# Shaping a minibinder against a DinB family protein

A tryptophan near the start of the target, a bacterial DinB family protein, offers its broad ring at a largely helical site. The binder, 72 residues long, meets this site with its second and third helices.

Target: MNRIMNEKWPWIEAAHGMRSQLLNILSDADLAFSPGGQTMTLGALCRQMGETEHAYIQSLKTLKQEWSYHHPEADVASHVAQLKAWFQTLDDEMQATITTFWDEDGNKTIDRGGPVTVEFQLDVYLQAVLIFLGKATIYLRAMNKQLPPFFEEYIG

Starting binder: RSPLDELADLYAPHPDIEFRAIAHAQVRFLRHMLRDALGEPDPERRRRKYRKVGELFAVVDFWVRTTVARSR

Predicted starting complex, target first:
């Protein structure tokens, strides 16, 4: 098993698990919630996270980060079951992609408007998930939902 | 007084709730990564884990301090 899978993937997997815990406590009605103002709905936030993960997966494969992908079903943001299935597909695809790496692949560069290493790209991806989880605490608290156990411990 | 505690002192009074929530999530997650690194029994593996935590900390540290400075 390559060094990235051994040392970096466990933290990404933990963050993905906390996202799964979040989705497990939501209803479809909850996805329509917005904390007010110009702030997107919780469902839209989840869709944005999935589209972001897709972009990062493709960047690991093509070595170029592009933001043109959008989920083909507009109402995916309204259905918890669809979001869960989509994230499971994305998580499996990212794991499969990283599993194919040689240790030296961590030093390949990805064009994201400037060159970054694959290893750094995965650090930025973890940050993107943590940003999503942090934003989600605002929604959960506004809806008076209790944070799930590991979510509360790690994100809180 | 750890560097993570110092970052928490900087973002905790910030008026932007979104900024606080994002910063808190990153700092709290980093505390767990640091705990894992310090608990690693193999010295070489521990050094690699600690270096990685430091690299991620540097990114978060720069972002928090820059954001707080812009708000002043």
């Amino acid at each position: 098993m390559n060094r990235i899978m051994n040392e970096k993937w466990p933290w990404i997997e933990a963050a993905h698990g906390m996202r799964s815990q979040l989705l497990n406590i939501l209803s479809d009605a909850d996805l329509a919630f917005s904390p007010g103002g110009q702030t997107m709905t919780l469902g839209a936030l989840c869709r944005q996270m999935g589209e972001t993960e897709h972009a990062y997966i493709q960047s690991l494969k093509t070595l170029k980060q592009e933001w043109s992908y959008h989920h083909p079903e507009a109402d995916v943001a309204s259905h918890v079951a669809q979001l869960k299935a989509w994230f499971q597909t994305l998580d499996d695809e990212m794991q499969a992609t990283i599993t194919t790496f040689w240790d030296e692949d961590g030093n390949k560069t990805i064009d994201r408007g400037g060159p970054v290493t694959v290893e750094f790209q995965l650090d930025v991806y973890l940050q993107a998930v943590l940003i999503f989880l942090g934003k989600a605490t605002i929604y959960l608290r506004a809806m008076n939902k209790q944070l799930p156990p590991f979510f509360e411990e790690y994100i809180g | 007084r750890s560097p993570l505690d110092e970052l928490a002192d900087l973002y905790a009074p910030h008026p932007d709730i979104e900024f606080r929530a994002i910063a808190h999530a990153q700092v709290r997650f980093l505390r767990h990564m640091l705990r894992d690194a310090l608990g690693e029994p193999d010295p070489e593996r521990r050094r690699r884990k600690y270096r990685k935590v430091g690299e991620l900390f540097a990114v978060v540290d720069f972002w928090v301090r820059t954001t707080v400075a812009r708000s002043r």

All structures are computed, and every verdict on binding is a prediction drawn from a modeled interface, not a measurement. Each round makes substitutions in the reference, the best design so far. Glu7, Lys8, Trp11, Ala15, Met18 and all residues numbered above 100 belong to the target; the others named are the binder's.

## Round 1

What does A25V/H32K do, when Ala25 touches target Ile155, and His32 contacts Tyr154 and hydrogen-bonds to the Glu153 backbone? It brings a large predicted loss. Lys32 forms a salt bridge with Glu153, while Val25 also reaches Leu130 and Gly134. Branched valine may crowd the helix, since Arg28 loses its hydrogen bond.

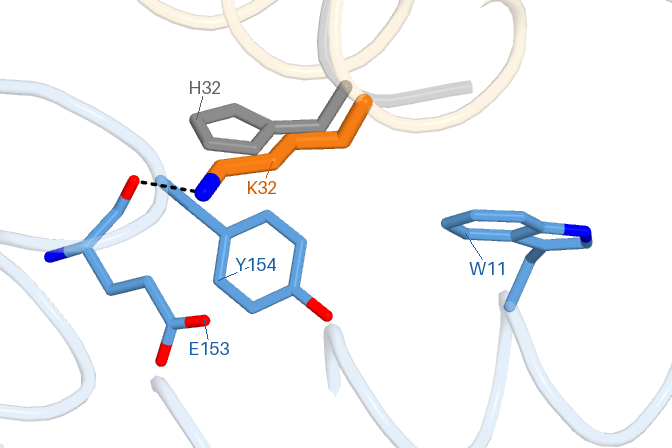
H32K, with the old side chain gray, the new one orange, and target Trp11, Glu153 and Tyr154 blue. Throughout, dashed lines are the polar contacts of just the one model drawn; the discussion ignores those that don't recur across predictions.

## Round 2

Ile22 rests against target Ile131 and Lys135, Arg28 bonds to the Glu153 backbone, and Asp36 meets Trp11. How does I22Y/R28N/D36S fare? The predicted loss is large. The binder cannot be placed reliably, so contacts offer no explanation.

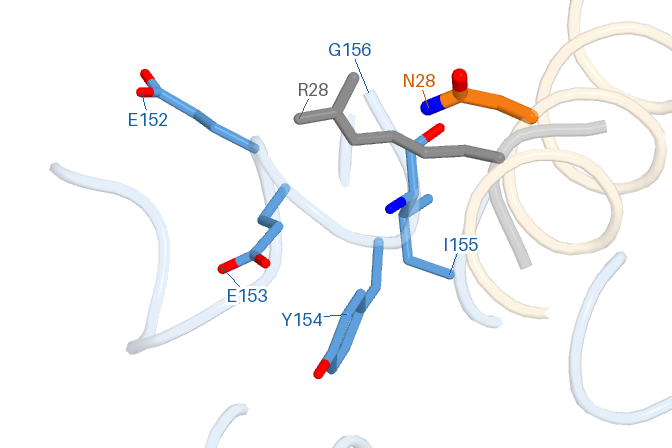
R28N beside target Glu153, Tyr154 and Ile155.

## Round 3

What happens when A21I/A25V enlarges the alanines facing target Ile138 and Ile155? A large predicted loss follows. Both contacts persist and Val25 adds Leu130, but Phe29 loses its backbone hydrogen bond with Tyr154. Extra bulk plausibly displaces the helix.

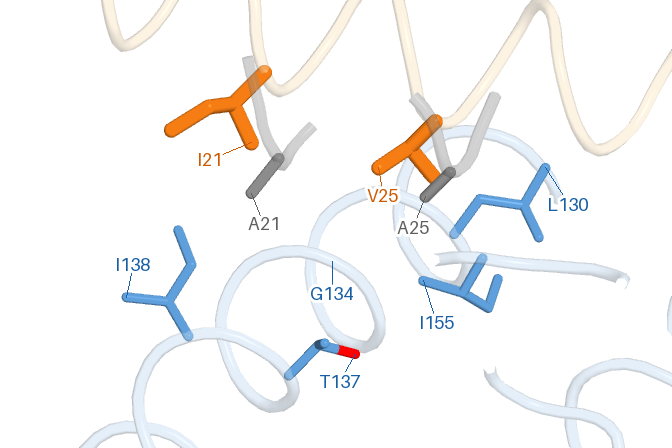
A21I/A25V near target Leu130, Ile138 and Ile155.

## Round 4

Ala21 touches target Ile138, and Gln26 touches Leu130. What comes of A21P/Q26H? The result is a large predicted loss, without a dependable model of the complex. Proline lacks a backbone amide hydrogen and may disrupt the second helix.

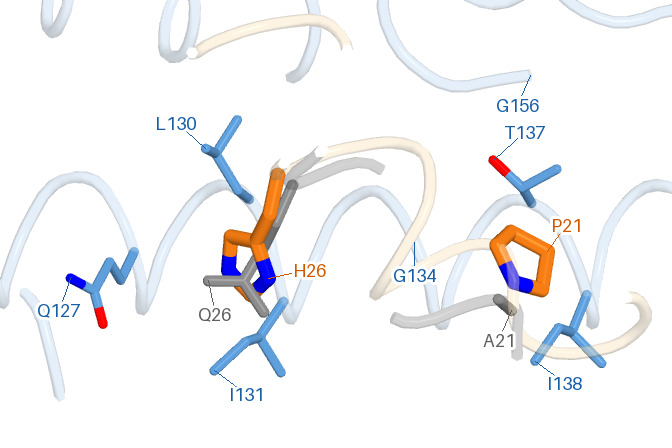
A21P/Q26H near target Gln127, Leu130 and Ile138.

## Round 5

How does A21H/R28G/R48K affect residues that respectively touch target Ile138, bond to the Glu153 backbone and pair with Glu7? It produces a large predicted loss. His21 and Lys48 keep their partners, but Gly28 only grazes Tyr154, and hydrogen bonds to the Glu153 and Tyr154 backbone vanish. Flexible glycine may loosen the hold on the target's tail.

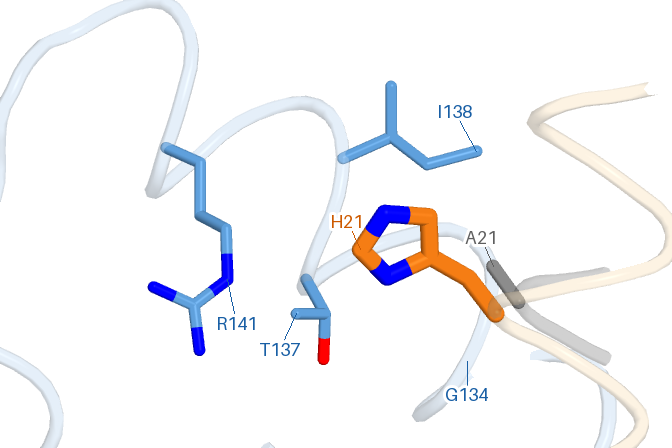
A21H beside target Thr137, Ile138 and Arg141.

## Round 6

His32 contacts target Glu153 and Tyr154, and Asp36 contacts Trp11. What do the longer side chains of H32R/D36E bring? The design suffers a large predicted loss. Glu36 retains Trp11, but Arg32 touches only Tyr154, so losing Glu153 may contribute.

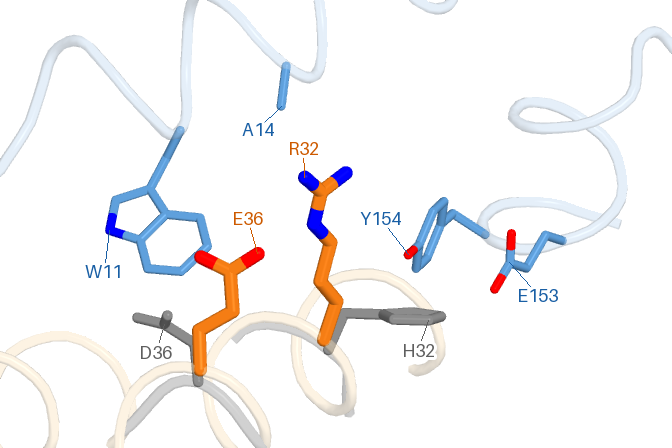
H32R/D36E with target Trp11, Glu153 and Tyr154.

## Round 7

What follows from A25T/R28Y, where both old residues touch target Ile155 and Arg28 also bonds to Glu153? There is a large predicted loss, and the binder's placement becomes uncertain. Threonine branches like valine and might crowd position 25, but its effect is not isolated.

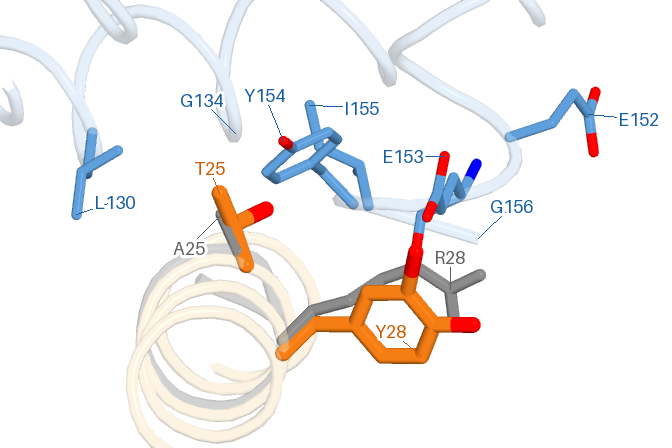
A25T/R28Y near target Leu130, Glu153 and Ile155.

## Round 8

Binder Glu18 pairs with target Lys135, Ala21 touches Ile138, and Met33 lies on Trp11. How does E18D/A21G/M33I compare? It shows a large predicted loss, with no trustworthy arrangement. All three replacements favor helices less, which may matter.

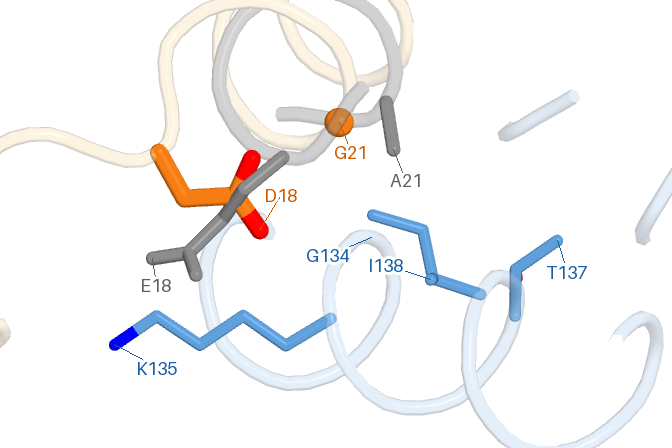
E18D/A21G beside target Lys135 and Ile138.

## Round 9

Ile17 grazes target Ile138, His32 bonds to Glu153, and Arg48 pairs with Glu7. What does I17M/H32Y/R48E yield? A large predicted loss results. Met17 settles against Ile138, but Tyr32 trades Glu153 for Trp11, and Glu48 sits near Glu7, probably turning attraction into repulsion.

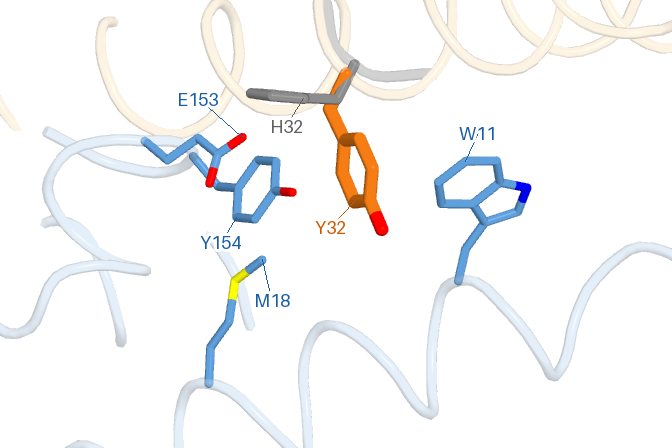
H32Y among target Trp11, Glu153 and Tyr154.

## Round 10

Ile17 skims target Ile138, His32 contacts Glu153 and Tyr154, and Arg70 has no steady partner. What is the effect of I17E/H32K/R70A? This is a predicted gain, and all three substitutions enter the reference. Glu17 contacts Ile138, and salt bridges form from Lys32 to Glu153, Lys52 to Glu7, and Glu55 to Lys8. Better charge pairing is a plausible cause, though no substitution is isolated. The presence of H32K here points toward Val25 as the trouble in round 1.

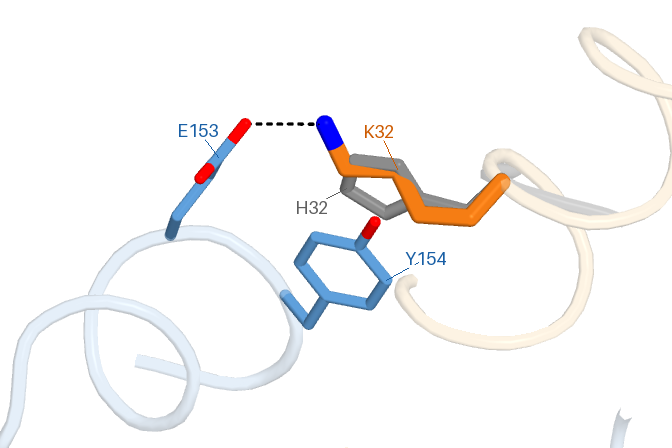
H32K beside target Glu153 and Tyr154.

## Round 11

Ala25 touches target Ile155, Phe29 nestles among Trp11, Met18, Leu126 and Leu130, and Val60 brushes Gln127. Where does A25F/F29L/V60Q lead? It leads to a large predicted loss, with no reliable docking. Phenylalanine may overfill position 25 while leucine underfills the hydrophobic pocket.

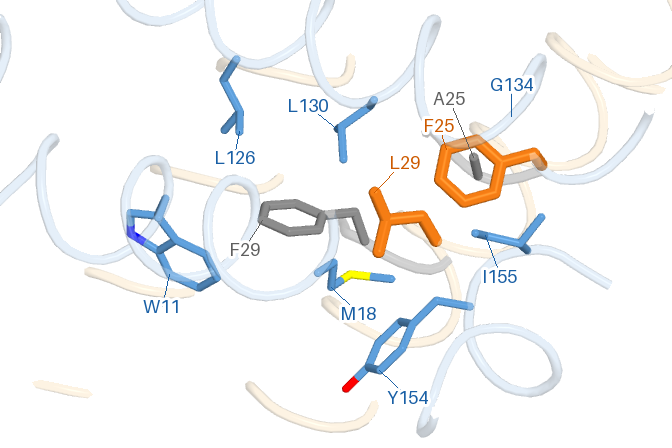
A25F/F29L among target Trp11, Leu126, Leu130 and Ile155.

## Round 12

What about A21P/K32R, given that Ala21 touches target Ile138 and Lys32 pairs with Glu153? The predicted loss is large, and the complex is unresolved. As in round 4, proline within the helix is the likely suspect.

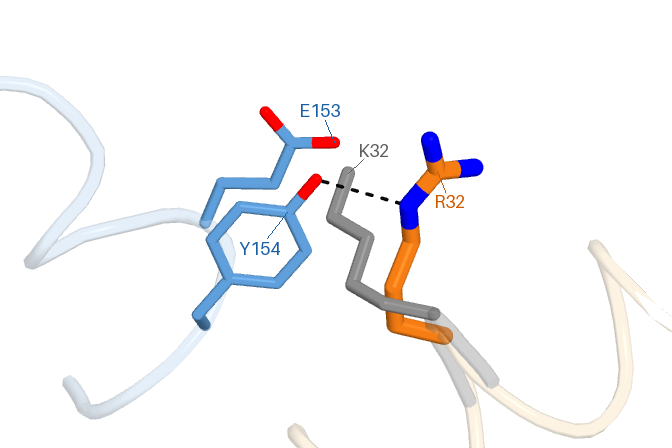
K32R beside target Glu153 and Tyr154.

## Round 13

Arg28 and Lys32 engage target Glu153, while Phe29 fills the pocket beside Trp11. How does R28K/F29Y/K32R perform? Predicted binding is essentially unchanged, and the reference stays. Lys28 hydrogen-bonds to the Glu152 backbone, Tyr29 keeps the pocket contacts and bonds to the Trp11 and Ala15 backbone, and Arg32 pairs with Glu153. Preserving ring and charges seems to preserve the fit.

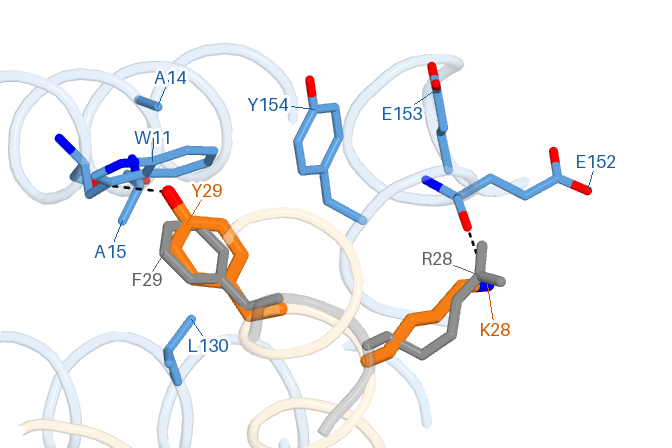
R28K/F29Y with target Trp11, Ala15, Glu152 and Tyr154.

## Round 14

Glu17 and Ala21 touch target Ile138, and Glu55 pairs with Lys8 near Glu119 and Asp123. What does E17D/A21L/E55K do? It incurs a large predicted loss, and no convincing complex emerges. Bulk at 21 or a positive charge near Lys8 could be responsible.

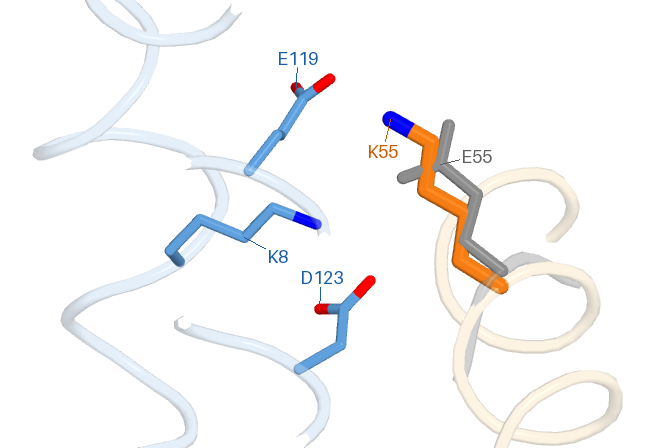
E55K near target Lys8, Glu119 and Asp123.

## Round 15

How does K32R/M33L/E55R fare at positions facing target Glu153, Trp11 and Lys8, respectively? The outcome is a large predicted loss. Leu33 retains Trp11 and Arg55 pairs with Glu119, but the salt bridges to Glu153 and Lys8 disappear, perhaps outweighing the new one.

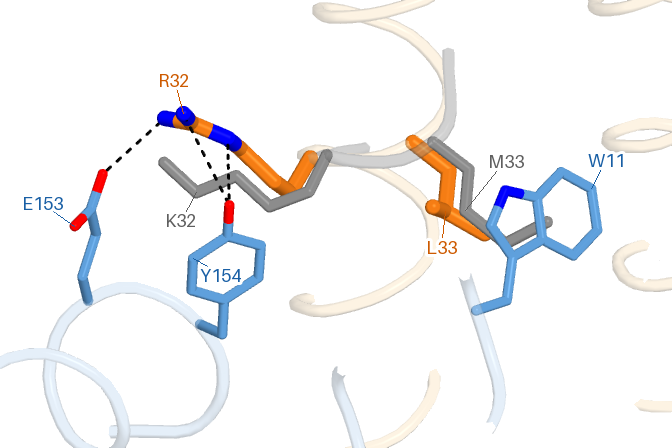
K32R/M33L with target Trp11, Glu153 and Tyr154.

## Round 16

Arg28 bonds to the target's Glu153 backbone and touches Ile155, while Lys52 pairs with Glu7 and Glu119 but lies near Lys8. What results from R28Q/K52V? A predicted gain makes this the reference. Gln28 keeps Ile155 and hydrogen-bonds to the Gly156 backbone, Val52 rests against Glu7, and Arg51 picks up a salt bridge to Glu7. Relieved repulsion from Lys8, a better fit at the tail, or both may explain it.

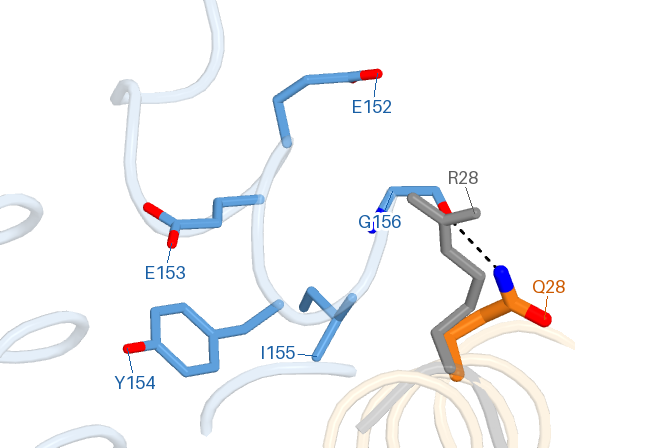
R28Q beside target Glu153, Ile155 and Gly156.

## Round 17

Gln28 holds target Ile155 and Gly156, Leu56 touches Asp123 and Leu126, and Val59 meets Phe120, Val124 and Gln127. How does Q28A/L56N/V59S turn out? It gives a predicted loss, so the reference stands. Asn56 hydrogen-bonds to Asp123 and Gln127, but Ala28 and Ser59 scarcely reach the target. The new polar bonds apparently cannot replace the lost packing.

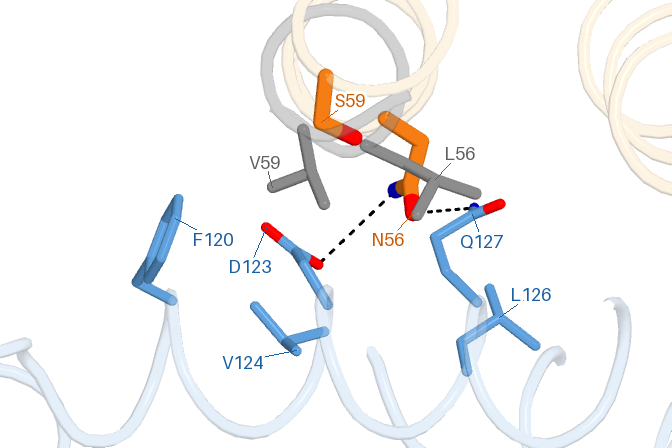
L56N/V59S near target Phe120, Asp123 and Gln127.

## The final design and what the target wants

The best design comes from round 16 and carries I17E/R28Q/H32K/K52V/R70A, a large predicted gain over the start, with a confidently modeled interface.

Final binder: RSPLDELADLYAPHPDEEFRAIAHAQVQFLRKMLRDALGEPDPERRRRKYRVVGELFAVVDFWVRTTVAASR

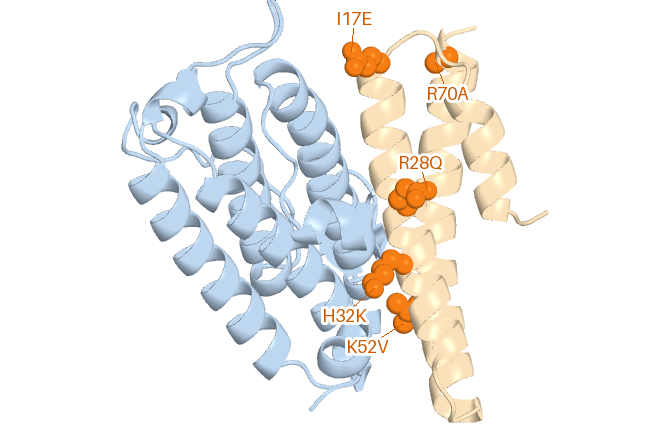
The final complex, with the target pale blue, the binder pale orange and substituted side chains as orange spheres.

Because substitutions always come in groups, preferences at single positions are inferences. On the binder's second helix, the predictions favor alanines at 21 and 25 against target Ile138 and Ile155, and an aromatic ring at 29 among Trp11, Leu126 and Leu130. They also favor a side chain at 28 that can hydrogen-bond to the tail's backbone, and a positive charge at 32 that reaches Glu153. Met33 and Asp36 complete the contact with Trp11.

On the third helix, they favor a positive residue at 48 for target Glu7, glutamate at 55 for Lys8, and nonpolar side chains at 52, 56 and 59. They argue against proline or glycine in the second helix, added bulk at 21 or 25, and charge reversal at 48 or 55.